# Fitting a helical minibinder to the strands of a DUF1344 domain

A surface made of β-strands and short loops poses a mixed chemical problem. Its nonpolar groups need close-fitting cover, while its charges and backbone groups need partners to replace the water that binding displaces. Here a 94-residue helical minibinder faces such a site on a DUF1344 domain-containing protein from Hyphomicrobiales.

Target sequence: MKRLILSVLASLTMAAGAQAATLINKGEAAVTVVVTEDGQKNEVTAGAAETVQFCVAGCFVTLPNGERQALTGTETVEISGDSVLIR

Starting binder: HSIQERINELVDEFVEIHDEFSEYVKENADRVTDEDAAVRLFREAVQEVVAEMGFPEEAHEEVRRQMRAAIIIFRRRFRRIQEAHAAEEAAAAQ

Backbone model:
Amino acid sequence: MKRLILSVLASLTMAAGAQAATLINKGEAAVTVVVTEDGQKNEVTAGAAETVQFCVAGCFVTLPNGERQALTGTETVEISGDSVLIR
Amino acid sequence: HSIQERINELVDEFVEIHDEFSEYVKENADRVTDEDAAVRLFREAVQEVVAEMGFPEEAHEEVRRQMRAAIIIFRRRFRRIQEAHAAEEAAAAQ
């Protein structure tokens, strides 16, 4: 018995543009990232050990260590105290 | 200036260029409809800033990554501006 039609319809439901960068705070103090997206400046805060999604359509950021970055929404930003890793 | 401080300045320039280009596209959305042409002009503008500032070879990979990201952000902004304009035109035609 063939059930191929239902499987094909299920594959087409992937949402385009549902990309977001991930902010992971591995530290014990809250961290704040300044985000400029579509000309709007906002702050994104991650509490101790918290993971937050941000930068859905791409953005320019200022990281807590003062680094400026252009992000496309595929990145993972890990913060641990004074250390920042972008992968 | 350290390499990272120079890269911070570069990203600040990219933001200024992105905002200027986006404003022009918004003000002229009825005439500026060629996405690839707009992106090519944006790429040329950001490439010129990179050339003017000058970066040592150890920074070249990071500079290319920042520039590529800025270009992607602008292309997405262009599409959103054009989609908004098309929606306004469709509503006005009712």

Helix 1 of the binder runs along target residues G66 to Q69 and reaches F60. Helix 3 meets the target's Q69, A70, T72, the stretch from A57 to F60, and D38.

All structures and binding outcomes here come from computational prediction, and none is measured. Each candidate is compared with the parent sequence, the best design up to that point, and its substitutions, all in the binder, are carried forward only if it does better.

## 1. A70L

The A70L candidate underperforms the parent sequence in silico by a wide margin. Binder A70, in helix 3, rests against the target's F60. Leucine keeps that contact, but the binder moves: its R76 loses a hydrogen bond to the backbone of target A57, although its R77 gains a salt bridge to target D38. There is probably too little room beside the ring for more than a small side chain.

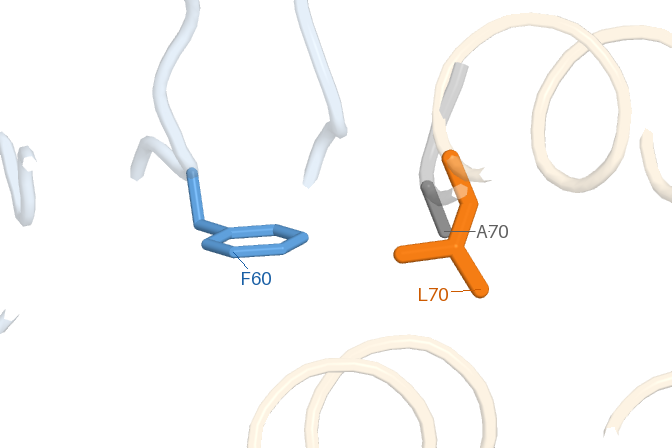
A70L beside target F60, with the old side chain in gray, the new one in orange and target residues in blue. Dashes in these pictures mark polar contacts in a single prediction; the text goes by what most predictions agree on, which may be fewer bonds.

## 2. Q66R + R80P

Together, Q66R + R80P are expected to reduce affinity. In helix 3, binder Q66 hydrogen-bonds to target Q69 and the backbone of target A70; arginine turns instead to E67 and the backbone of R68. Proline at position 80 gives up a salt bridge to target D38 and may distort the helix. Either change could be responsible.

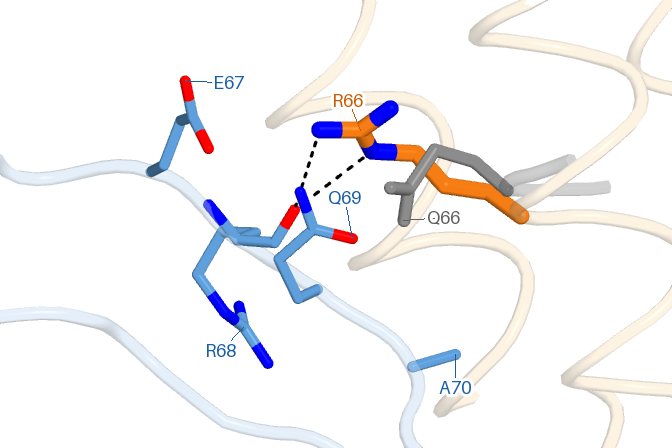
Q66R with target E67, R68, Q69 and A70.

## 3. N8Y

A large predicted loss of affinity follows N8Y. The amide of binder N8, in helix 1, hydrogen-bonds to the backbone of target G66 and R68. Tyrosine replaces those bonds with contacts against L63, E67 and Q69, and binder A70 loses touch with target F60. Added surface seems a poor exchange for satisfied backbone groups.

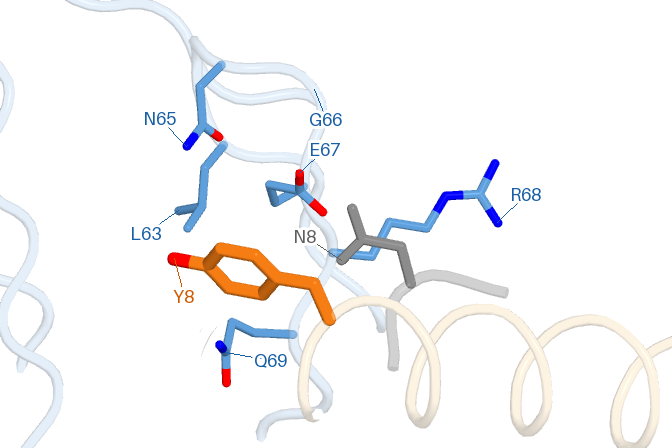
N8Y with target L63 and N65 through Q69.

## 4. H1Q + Q4R

With H1Q + Q4R, the candidate outperforms the parent sequence in silico, and both substitutions are retained. Position 1 makes no lasting target contact with either residue. At position 4, in helix 1, arginine lies against target E67 as glutamine did, now bringing a complementary charge. The binder also settles differently, letting its R77 pair with target D38. Arginine is the likelier contributor, but the two changes are not separated.

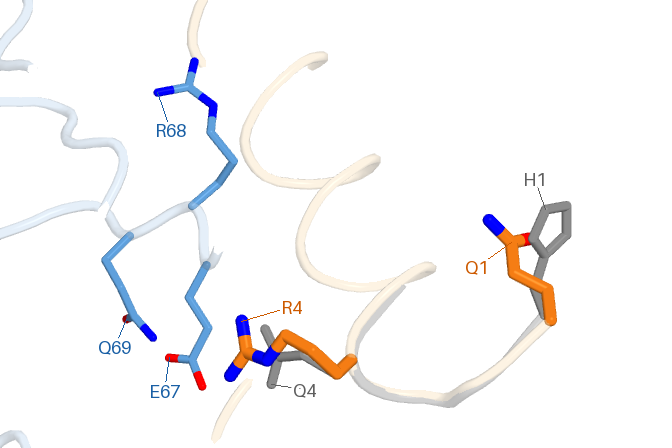
H1Q + Q4R with target E67, R68 and Q69, the old binder superimposed on the new pose.

## 5. I73V

Shortening the side chain with I73V is expected to reduce affinity. Binder I73, in helix 3, covers target G58, C59, F60 and A70. Valine reaches only G58 and F60, and the binder repositions. The missing carbon apparently helps fill this patch.

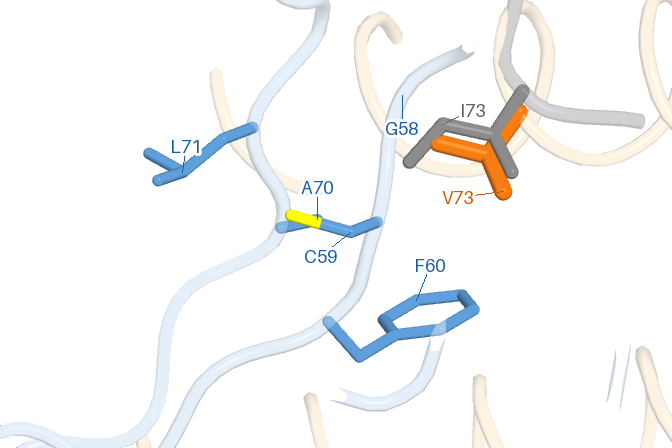
I73V with target G58, C59, F60, A70 and L71.

## 6. R76N

R76N is expected to enhance affinity and joins the parent sequence. Binder R76, in helix 3, hydrogen-bonds to the backbone of target A57 and T72. Asparagine keeps only the A57 bond, but the binder adjusts so that its A69 meets target L71. A compact polar residue may let the helix sit more snugly, outweighing the lost bond.

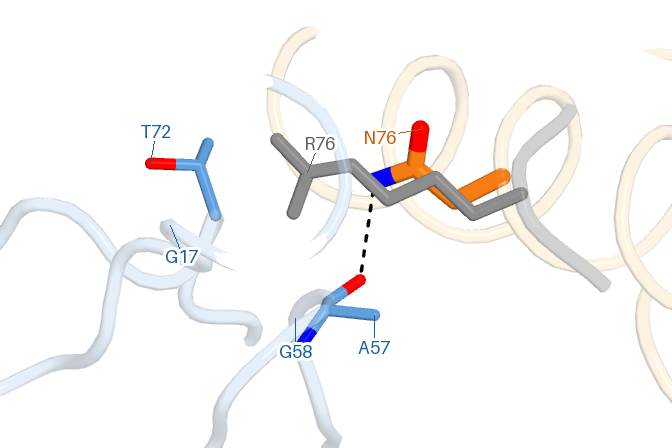
R76N with target A57, G58 and T72.

## 7. D12N + V15M

The D12N + V15M candidate underperforms in silico. Both positions lie in helix 1. The salt bridge from binder D12 to target R68 becomes a neutral hydrogen bond, while methionine, like valine, touches target F60. Loss of the charge pair is a plausible cause, though the larger residue at 15 could also matter.

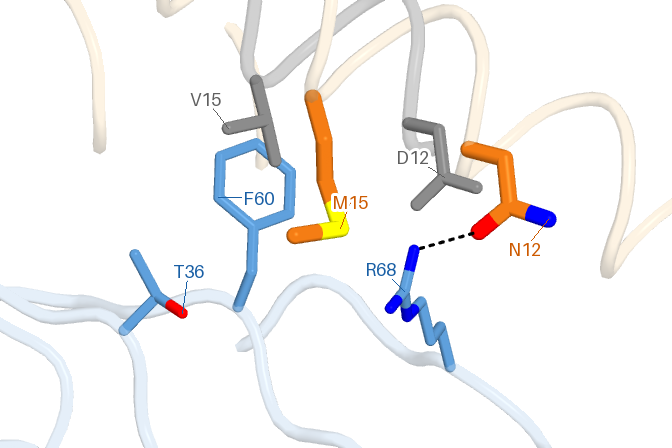
D12N + V15M with target T36, F60 and R68.

## 8. I73M

I73M is expected to reduce affinity sharply. Methionine still covers target G58, C59 and F60 but misses target A70. Binder V11 and F14 now reach F60, while binder A70 leaves it and N76 loses its bond to the target's A57 backbone. Since valine also falls short, the site seems to select isoleucine's size and branched shape, beyond simple hydrophobicity.

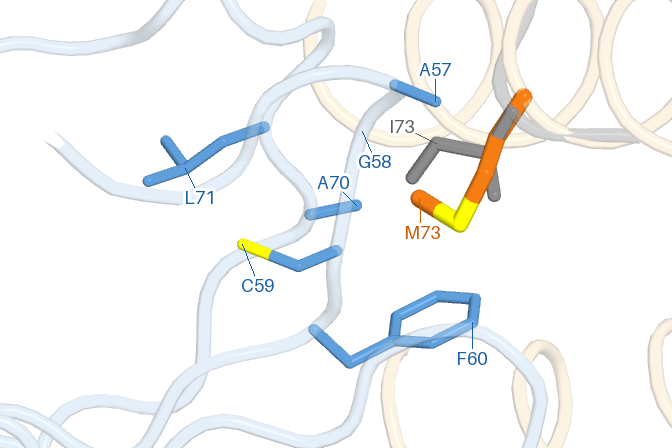
I73M with target A57 through F60, A70 and L71.

## 9. R4F

In silico, R4F underperforms the parent sequence. In the parent's model, binder R4 now forms a salt bridge with target E67 and a hydrogen bond to the backbone of R68. Phenylalanine lies against G66 and E67 but can make neither bond, which suggests that this position needs more than surface contact.

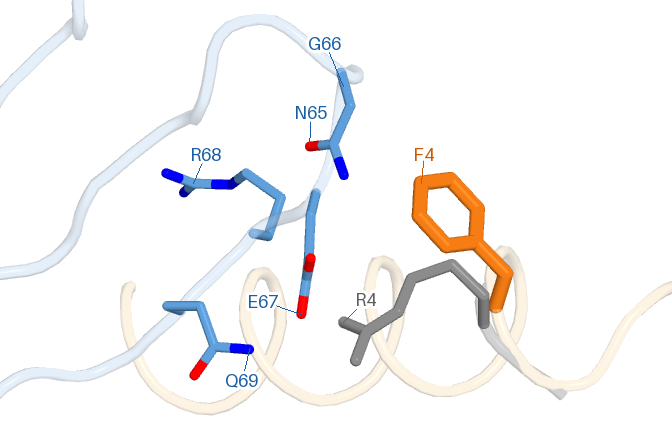
R4F with target N65 through Q69.

## 10. R4Y + A70L

Predicted affinity falls steeply with R4Y + A70L. Tyrosine hydrogen-bonds to the backbone of target N65 and E67, but forfeits arginine's salt bridge and its bond to R68. Leucine again meets target F60. A70L is heavily penalized alone and may account for much of this result, leaving tyrosine's share unknown.

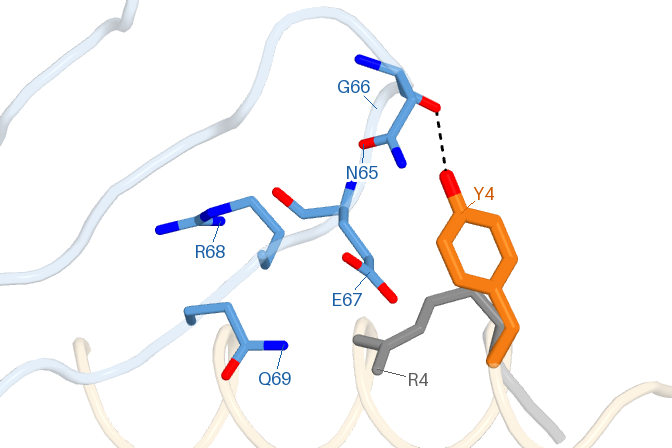
R4Y with target N65 through Q69.

## 11. Q66N

The Q66N candidate outperforms in silico and becomes the parent sequence. Asparagine preserves the hydrogen bonds to target Q69 and the target's A70 backbone with a shorter side chain. Its helix 3 neighbors now join in: binder E62 bonds to Q69, and binder R65 to that same backbone. The shorter amide may draw the helix closer, extending the network enough to offset E62's approach to the like-charged target E67.

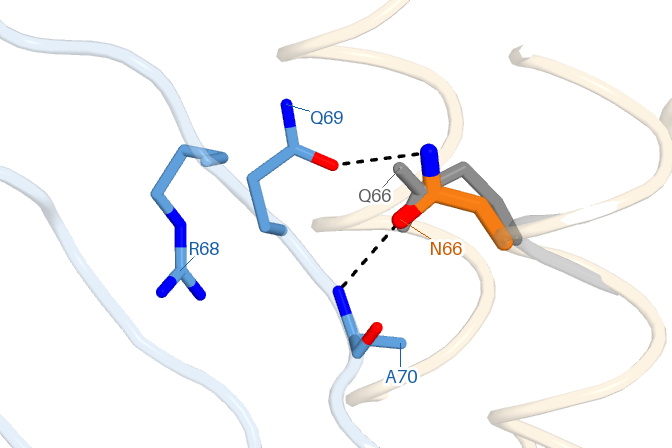
Q66N with target R68, Q69 and A70.

## 12. V15A

V15A leaves predicted affinity essentially unchanged, so valine stays. Alanine still touches target F60, and binder I73 picks up a contact with target L71. Valine's extra methyl groups appear dispensable on this side of the ring.

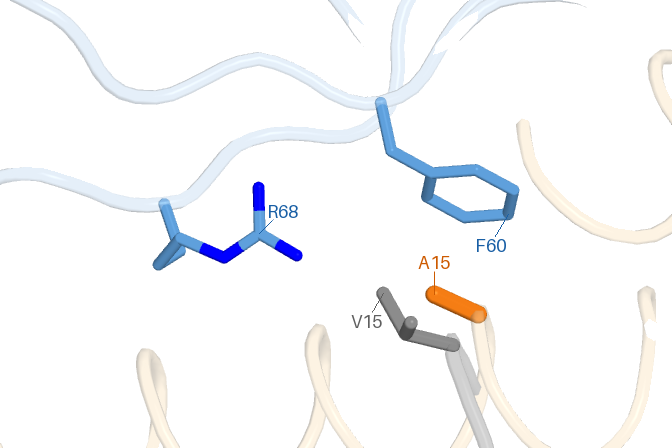
V15A with target F60 and R68.

## 13. R4H + R65Q

The pair R4H + R65Q is expected to reduce affinity. Histidine offers target E67 a hydrogen bond in place of a salt bridge. Binder R65 bonds to target Q69 and the target's A70 backbone and leans on I86, whereas glutamine makes no persistent contact. Binder E62 and N66 also let go of Q69. Both arginines look useful, but their contributions cannot be separated here.

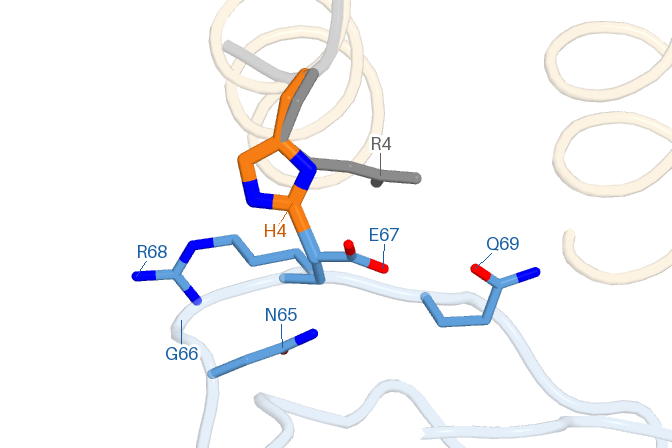
R4H with target N65 through Q69.

## 14. F78Y

The F78Y candidate performs on a par with the parent sequence in silico and is not adopted. Although position 78 belongs to helix 3, neither ring engages the target, so the added hydroxyl presumably has no partner there.

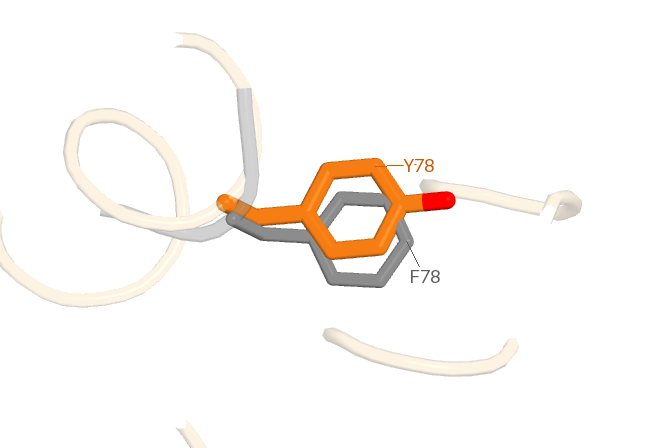
F78Y, with no target residue near enough to be drawn.

## 15. R80K

Little change in affinity is expected from R80K, and arginine remains. Lysine keeps the salt bridge to target D38 and also rests against that residue. Either positive side chain seems adequate.

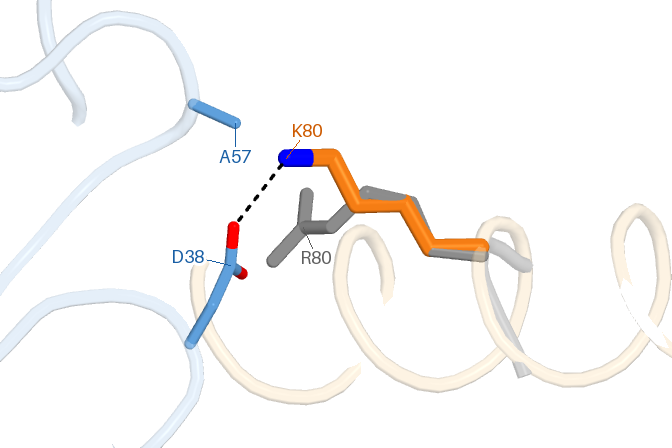
R80K with target D38 and A57.

## 16. R77H

R77H roughly matches the parent sequence in silico, which keeps its arginine. Histidine touches target D38 without forming the salt bridge. Binder R80 also pairs with D38, which may make the charge at position 77 redundant.

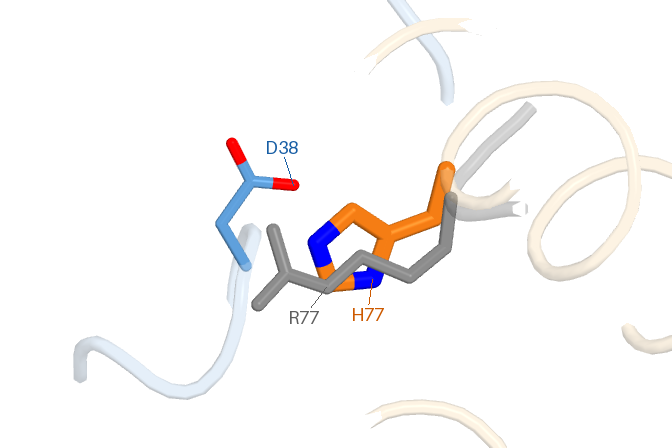
R77H with target D38.

## 17. N8Y

Introduced into the current parent sequence, N8Y underperforms severely in silico. Tyrosine now hydrogen-bonds to target E67, but the backbone bonds to G66 and R68 again disappear, and binder R4 no longer lies against E67. The same loss in two backgrounds supports a specific role for the small amide.

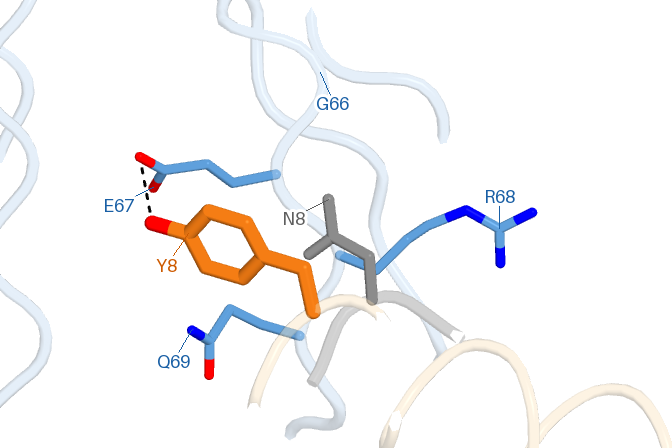
N8Y with target G66 through Q69.

## 18. D30S

Predicted affinity holds about level with D30S, which is not carried forward. Position 30 sits in a binder loop, and neither aspartate nor serine makes a sustained target contact, consistent with the neutral result.

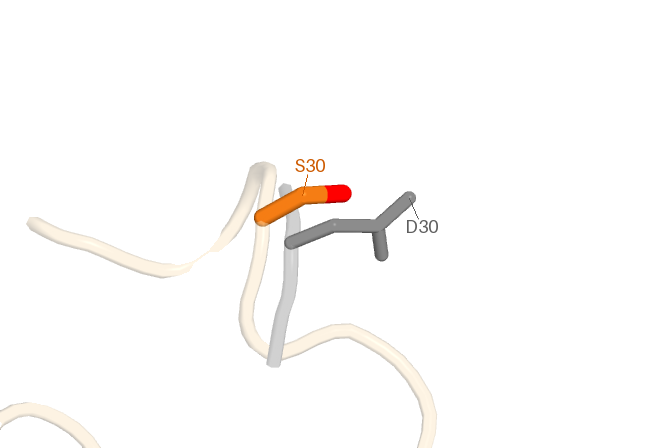
D30S, with no target residue close enough to appear.

## 19. E62D

The E62D candidate is comparable to the parent sequence in silico, so glutamate stays. The shorter aspartate loses the hydrogen bond to target Q69 but also escapes the nearby negative charge of E67, while binder R4 bonds to the target's R68 backbone. These effects may cancel.

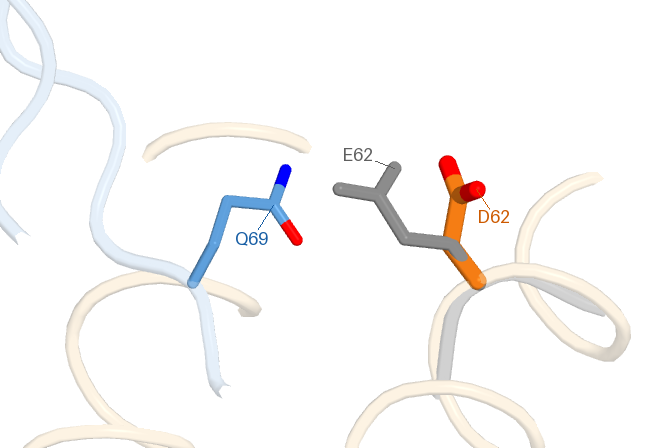
E62D with target Q69.

## The resulting design

The best design is candidate 11, carrying H1Q + Q4R + Q66N + R76N. It outperforms the starting binder in silico by a wide margin, and its interface is predicted with confidence.

Final binder: QSIRERINELVDEFVEIHDEFSEYVKENADRVTDEDAAVRLFREAVQEVVAEMGFPEEAHEEVRRNMRAAIIIFRNRFRRIQEAHAAEEAAAAQ

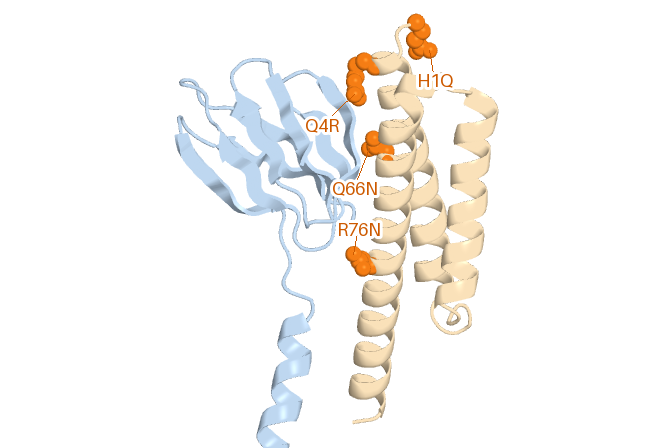
The whole final complex, with the target in pale blue, the binder in pale orange and side chains that differ from the start as orange spheres.

## What this target wants from a binder

The predictions favor a closely fitted nonpolar center around target F60, with alanine at binder position 70 and isoleucine at 73. Binder V15 and H18 also flank the ring, and alanine serves equally well at 15.

Around this center, they favor short amides that bond to the target's backbone: binder N8 to G66 and R68, N66 to target A70 and also the Q69 side chain, and N76 to A57. At 66 and 76, asparagine does better than the longer starting residue.

Complementary charges complete the modelled interface, with binder R4 facing target E67, D12 facing R68, and arginine or lysine at 80 facing D38. Binder R65 supports the network around target Q69. The evidence for D12 and R65 comes only from paired substitutions, while positions 30, 62, 77 and 78 tolerate the changes tried.

The predictions most strongly disfavor leucine at 70, tyrosine at 8 and methionine at 73. They also argue against valine at 73 and against trading the charge at 4 for an aromatic ring.